The target was a DbpA RNA binding domain-containing protein from an unclassified Oleiphilus, possibly a single domain of it: AKGDYPQADWVSIEVSGGKRDKVRPGDLLGALTAKGGLDGSDVGKIRIVPNASFVAVKADLARKALNMLNEGNIKGRKFRARKLK

The starting design was a 93-residue minibinder: SKKIEKVLKEAKKLAKNPGGITEKEADSAIDQLNDVIEDEGEGMSKAALRSHISILESIVSVLDKGAKTKIAKSFTFNLKVFATLFKILLANA

Backbone model:
């Protein structure tokens, strides 16, 4: 069923900001799903740690997700996003 | 938890008068929703998550029809984001 198996065909994206930078779950998803961005069903698990954040996205949308995160602002600040191995 | 119930009740109240939503009220609700996701999200049952999603979507439906100010439209977008965050949690629960 949709959403029950988020691990298949997913990649993790690392964002260079975390709890210490006041990055919140709503900020990450809001940036990804802004106008022209991803649909919520294309986004999986979000994990925010002190210095970084991680978000799973569908693999075929990784480039789009990187564009949304790198072009957008989170908390009025720019953070770098990169796809993880 | 009582925090998610409180913030959903507040969001529902704000949705009744979208033109009157202040930036402070919207920011406070968004801040509380972020708190819920961060503090309680991993521990919520599937039933609780479905209930919260249903309530949020109901509030969004009202706001989609009535939100005309920049603040109200932004608030509506953010509530959709939180509904999606709860759906992501549900998929992983």

The site centred on a helical stretch of the target carrying Pro25, Gly26, Leu29, Gly30 and Thr33, with Arg24 in a loop just before it and strand residues from Gly44 to Ile48 nearby. Binder helix 2 faced Arg24, Pro25 and Gly26, while helix 4 laid mostly hydrophobic side chains across the rest. All structures and binding effects described here were inferred by computation, not observed.

Trial 1 changed Ile88 to Leu in helix 4, where the isoleucine lay against target Leu29, Val43 and Gly44. The variant was a poorer predicted binder. Leucine kept only the Gly44 contact. The two side chains are equal in size, so moving the branch away from the backbone probably spoiled the fit.

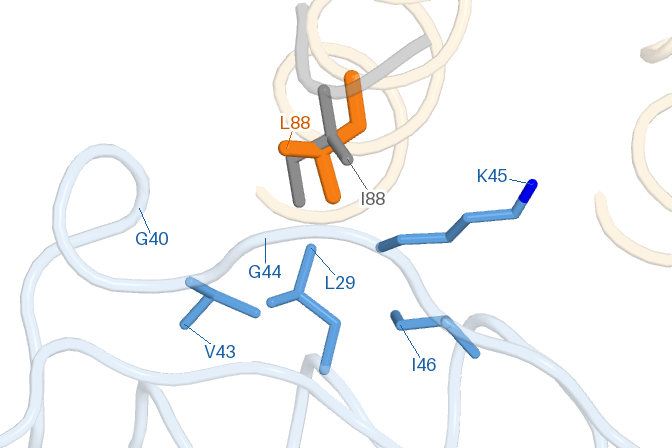
Ile88 to Leu near target Leu29, Val43 and Gly44, with the old side chain in gray, the new one in orange and target residues in blue. Here and below, any dashes link polar atoms that lie close in one sampled model; the text goes by what most predictions agree on, which may be fewer bonds.

Trial 2 changed Val81 to Gly, also in helix 4. The valine covered target Gly26, Leu29 and Gly30. Computed binding fell sharply, and the variant could not be placed reliably on the target. The target's glycines leave room that a binder side chain can fill, and another glycine would leave it empty while also weakening the binder helix.

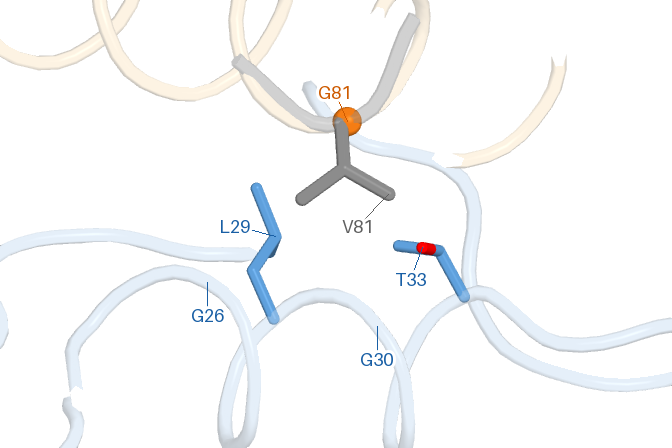
Val81 to Gly, overlaid on the working design's pose, with target Gly26, Leu29, Gly30 and Thr33.

In trial 3, Ile88 to Asp replaced the side chain resting on target Leu29, Val43 and Gly44. The edit was predicted to be strongly deleterious, with no dependable binding arrangement. A short, charged group was probably ill suited to this nonpolar patch, where it would shed water without gaining a partner.

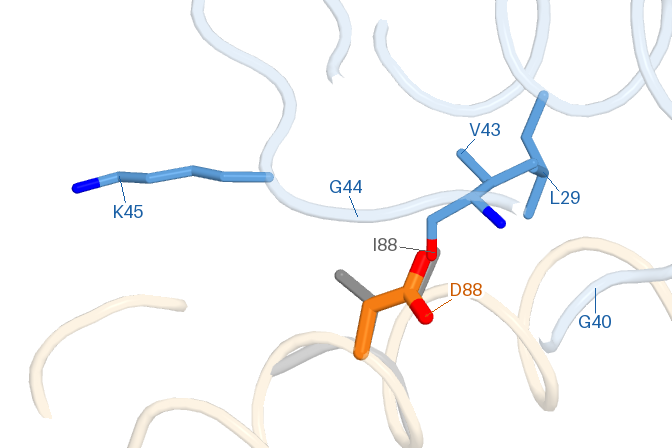
Ile88 to Asp, overlaid on the working design's pose, near target Leu29, Val43 and Gly44.

Trial 4 combined Asn34 to Gln with Ile37 to Met in helix 2. Asn34 lay against target Arg24 and hydrogen-bonded to the backbone of Gly26, while Ile37 touched Pro25. The pair gave a large predicted loss and left the binder's position uncertain. Both replacements were longer and more flexible, which may have disturbed a close fit, but their effects could not be separated here.

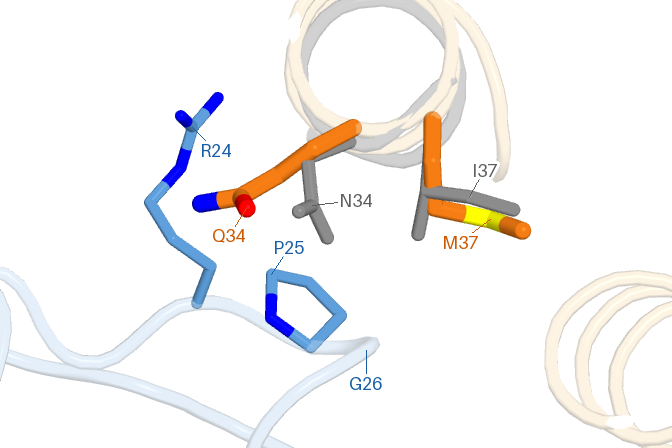
Asn34 to Gln and Ile37 to Met, overlaid on the working design's pose, with target Arg24, Pro25 and Gly26.

Trial 5 made the edits Asn34 to Glu and Ile37 to Thr, at the same positions facing target Arg24, Pro25 and Gly26. This variant was a much poorer predicted binder and had no well-defined placement. Glutamate lacks asparagine's amide hydrogen-bond donor, and threonine offers proline less nonpolar surface than isoleucine does. Either could have contributed.

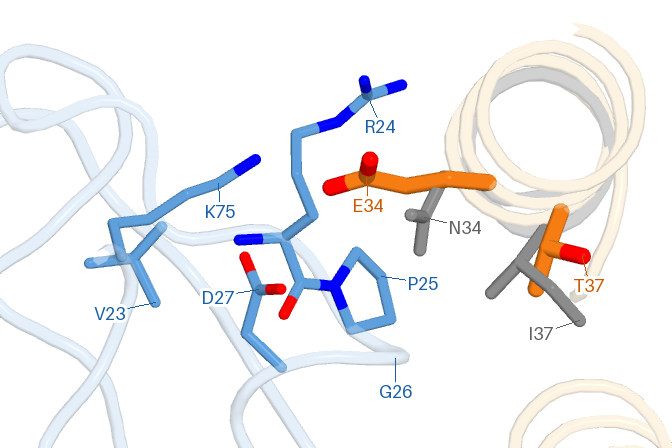
Asn34 to Glu and Ile37 to Thr, overlaid on the working design's pose, near target Arg24, Pro25, Gly26 and Asp27.

Trial 6 paired Lys12 to Arg in helix 1 with Asn92 to Gln at the end of helix 4. Lys12 had no persistent contact with the target, and Asn92 only grazed target Lys45. Computed binding went up, and both edits entered the working design. Arg12 likewise made no lasting contact, whereas Gln92 settled against Lys45. Glutamine's extra reach was a plausible explanation, although neither edit was tested alone.

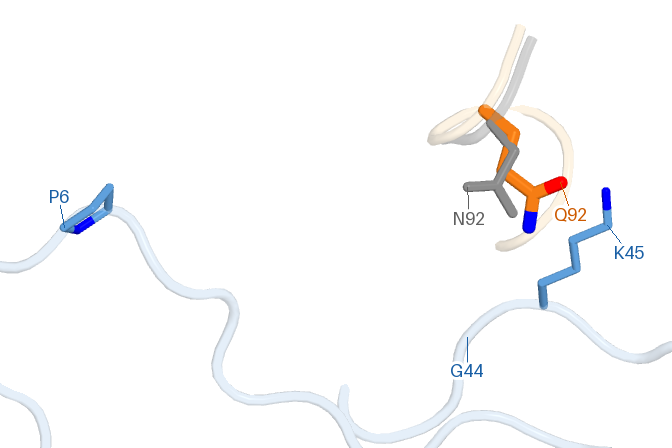
Asn92 to Gln with target Pro6, Gly44 and Lys45.

Trial 7 changed Val81 to Ile, adding one carbon to the side chain over target Gly26, Leu29 and Gly30. The edit was predicted to diminish binding. Ile81 retained Gly26 and Leu29, but both it and binder Phe77 lost touch with Gly30, while binder Asn34 picked up Pro25. The extra bulk may have tilted helix 4 away from a surface that valine already fitted closely.

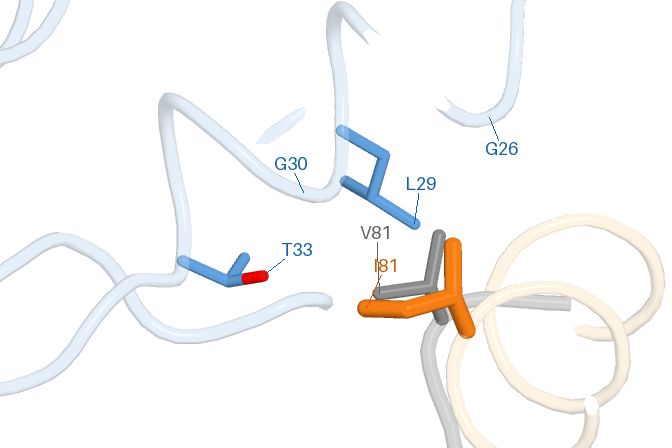
Val81 to Ile with target Gly26, Leu29, Gly30 and Thr33.

Trial 8 combined Asp35 to Trp in helix 2 with Leu85 to Tyr in helix 4. Asp35 formed a salt bridge with target Arg24, and Leu85 sat on Pro25 and Leu29. Computed binding dropped steeply, and no reliable complex emerged. Removing the charge pair or crowding the leucine's space with an aromatic ring could each have been responsible.

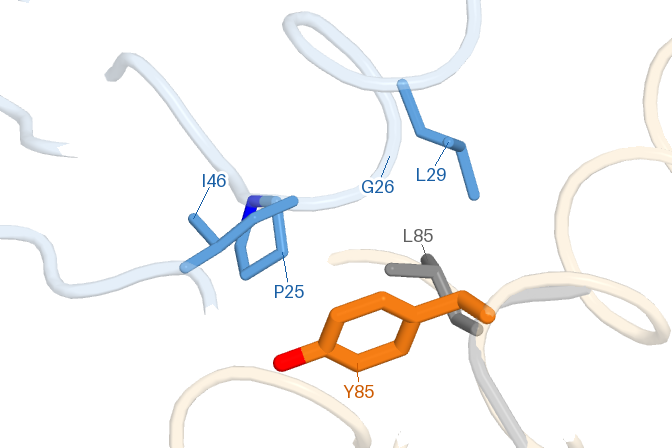
Leu85 to Tyr with target Pro25, Gly26, Leu29 and Ile46.

Trial 9 introduced Asn34 to Gly and Asp35 to Asn. Both original residues engaged target Arg24, and Asn34 also bonded to the Gly26 backbone. The result was a large predicted loss, with the binder's placement unresolved. Glycine has no side chain to make that hydrogen bond and asparagine has no charge for a salt bridge, so the pair probably loosened helix 2's hold on the target.

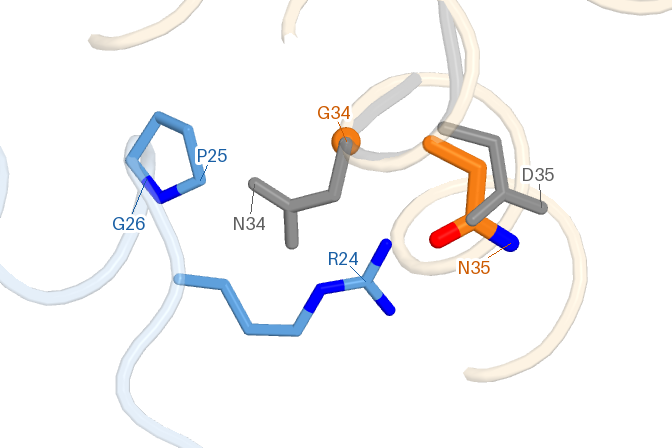
Asn34 to Gly and Asp35 to Asn, overlaid on the working design's pose, with target Arg24, Pro25 and Gly26.

Trial 10 changed only Asp35 to Glu, lengthening a salt-bridge partner of target Arg24 while keeping its charge. It was predicted to be strongly deleterious, and the modelled arrangement was unreliable. Negative charge alone was evidently insufficient in this design. Aspartate's shorter reach may have mattered, though there were no trustworthy contacts to confirm this.

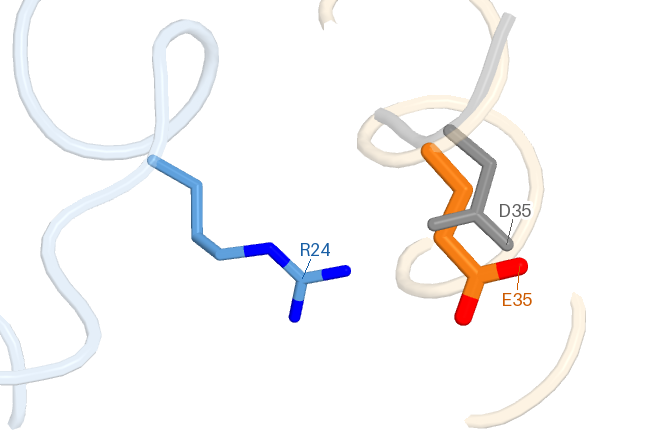
Asp35 to Glu beside target Arg24.

Trial 11 changed Glu38 to Met in helix 2. The glutamate lay against target Arg24 and Pro25 and formed a salt bridge with the arginine. The edit gave a large predicted gain and joined the working design. Met38 gave up Arg24, kept Pro25 and reached Lys19 and Ile48, while binder Ile88 lost its contact with Leu29. A flexible, nonpolar side chain probably suited the surface formed by proline, isoleucine and the hydrocarbon part of lysine. The salt bridge may have been expendable because other acidic binder residues lay near Arg24.

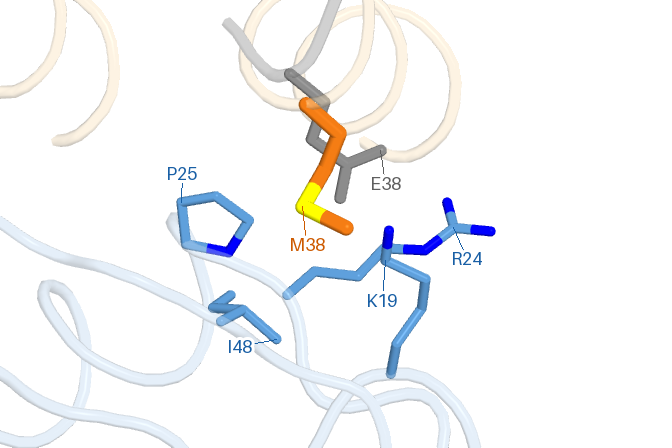
Glu38 to Met with target Lys19, Arg24, Pro25 and Ile48.

Trial 12 paired Val81 to Leu with Phe82 to Gln. Val81 spanned target Gly26, Leu29 and Gly30, and Phe82 rested on Gly26. The variant was a far poorer predicted binder. Leu81 no longer met Gly26, Gln82 only brushed it, and binder Phe77 lost Gly30, Thr33 and Ala34. New contacts elsewhere, binder Asn34 with Pro25 and a salt bridge from binder Glu42 to Lys45, did not compensate. Together the edits appeared to unseat part of helix 4.

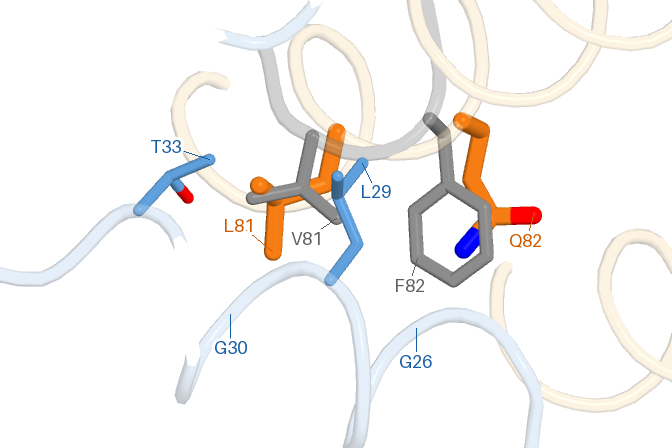
Val81 to Leu and Phe82 to Gln with target Gly26, Leu29, Gly30 and Thr33.

In trial 13, Leu85 to Met replaced the side chain lying on target Pro25 and Leu29. Computed binding went down markedly. Met85 nevertheless kept both contacts and added Ile46, and binder Ile88 regained Leu29, so the contacts did not explain the loss. Leucine's compact, branched shape may simply have fitted better than a flexible chain.

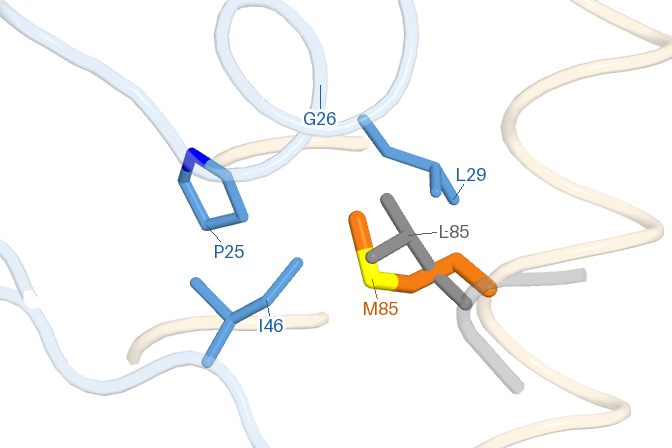
Leu85 to Met with target Pro25, Gly26, Leu29 and Ile46.

Trial 14 changed Asn34 to Asp, exchanging the amide that lay against target Arg24 and bonded to the Gly26 backbone for a carboxylate of similar size. A large predicted loss followed, with no credible placement of the binder. The neighbouring arginine did not rescue the acid, which suggested that the position needed a neutral amide able to donate as well as accept hydrogen bonds.

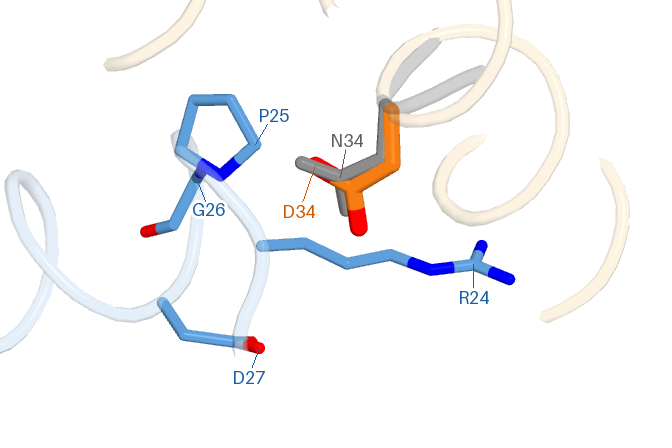
Asn34 to Asp, overlaid on the working design's pose, with target Arg24, Pro25, Gly26 and Asp27.

Trial 15 changed Asp31 to Asn in helix 2. This aspartate had formed a salt bridge with target Arg24 in the starting design but made only marginal contact in the working design. The edit was predicted to be neutral and was not carried forward. Asn31 hydrogen-bonded to Arg24, but an exposed bond of this kind competes with water and may have added little.

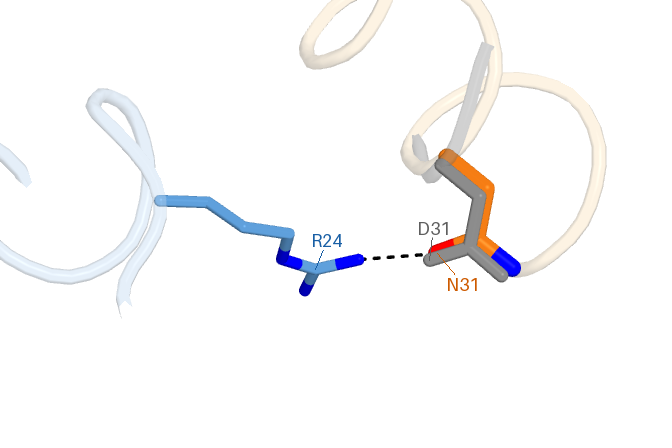
Asp31 to Asn beside target Arg24.

Trial 16 made the single edit Asn34 to Gln, lengthening the side chain that touched target Arg24 and bonded to the Gly26 backbone. It was predicted to diminish binding greatly. Gln34 preserved both interactions, but binder Met38 lost Lys19 and binder Phe82 lost Gly26. Keeping the bond with a longer side chain probably displaced the surrounding binder surface, indicating that length mattered here as well as chemistry.

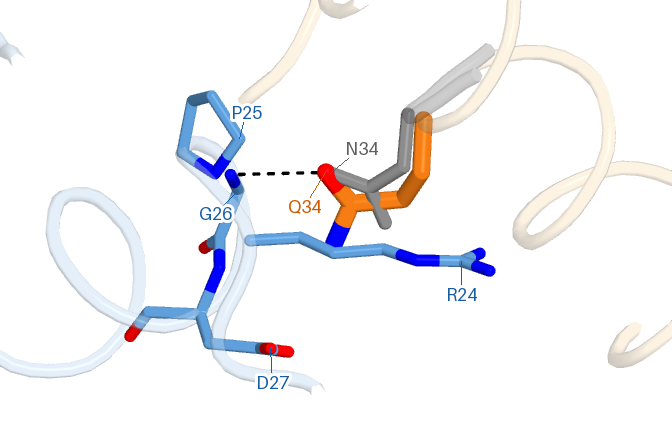
Asn34 to Gln with target Arg24, Pro25, Gly26 and Asp27.

The best design overall was the one from trial 11, carrying Lys12 to Arg, Glu38 to Met and Asn92 to Gln. It was a far better predicted binder than the starting design, and its interface was modelled with confidence.

Its sequence was: SKKIEKVLKEARKLAKNPGGITEKEADSAIDQLNDVIMDEGEGMSKAALRSHISILESIVSVLDKGAKTKIAKSFTFNLKVFATLFKILLAQA

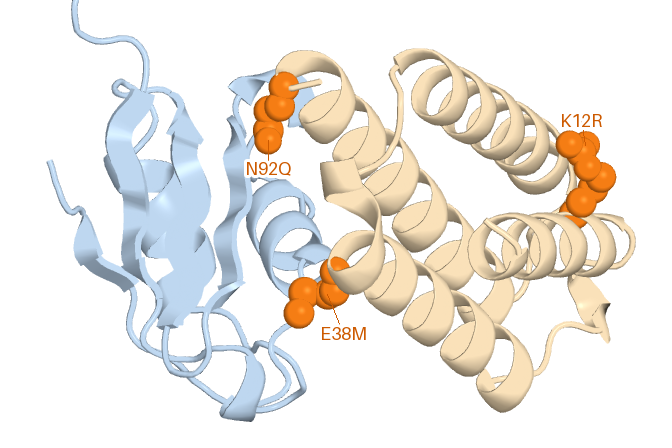
The final complex, with the target in pale blue, the binder in pale orange and side chains that differ from the start as orange spheres.

For this target, the predictions favored closely fitted nonpolar side chains along binder helix 4. Val81 suited the surface at target Gly26, Leu29 and Gly30, where both glycine and isoleucine fared worse. Leu85 was preferred to methionine over Pro25 and Leu29, and Ile88 to leucine or aspartate at Val43 and Gly44. Binder Phe77 covered Gly30, Thr33 and Ala34, Phe82 covered Gly26, and Thr84 met Leu29 and Gly40, though none of these was varied alone. Gln92 against target Lys45 was favored as part of a paired edit.

On helix 2, the predictions favored a short, neutral amide at position 34 to bond with the target's Gly26 backbone, and a long, nonpolar methionine at 38 to reach Lys19, Pro25 and Ile48. Ile37 added cover over Pro25, and position 31 accepted aspartate or asparagine. Asp35 appeared worth keeping, although it was varied only before Met38 was introduced and was not among the final design's main contacts. The changes to avoid were added charge or length at 34, charge at 88, and a different size or shape at 81 and 85, even when the replacement looked conservative or touched more of the target.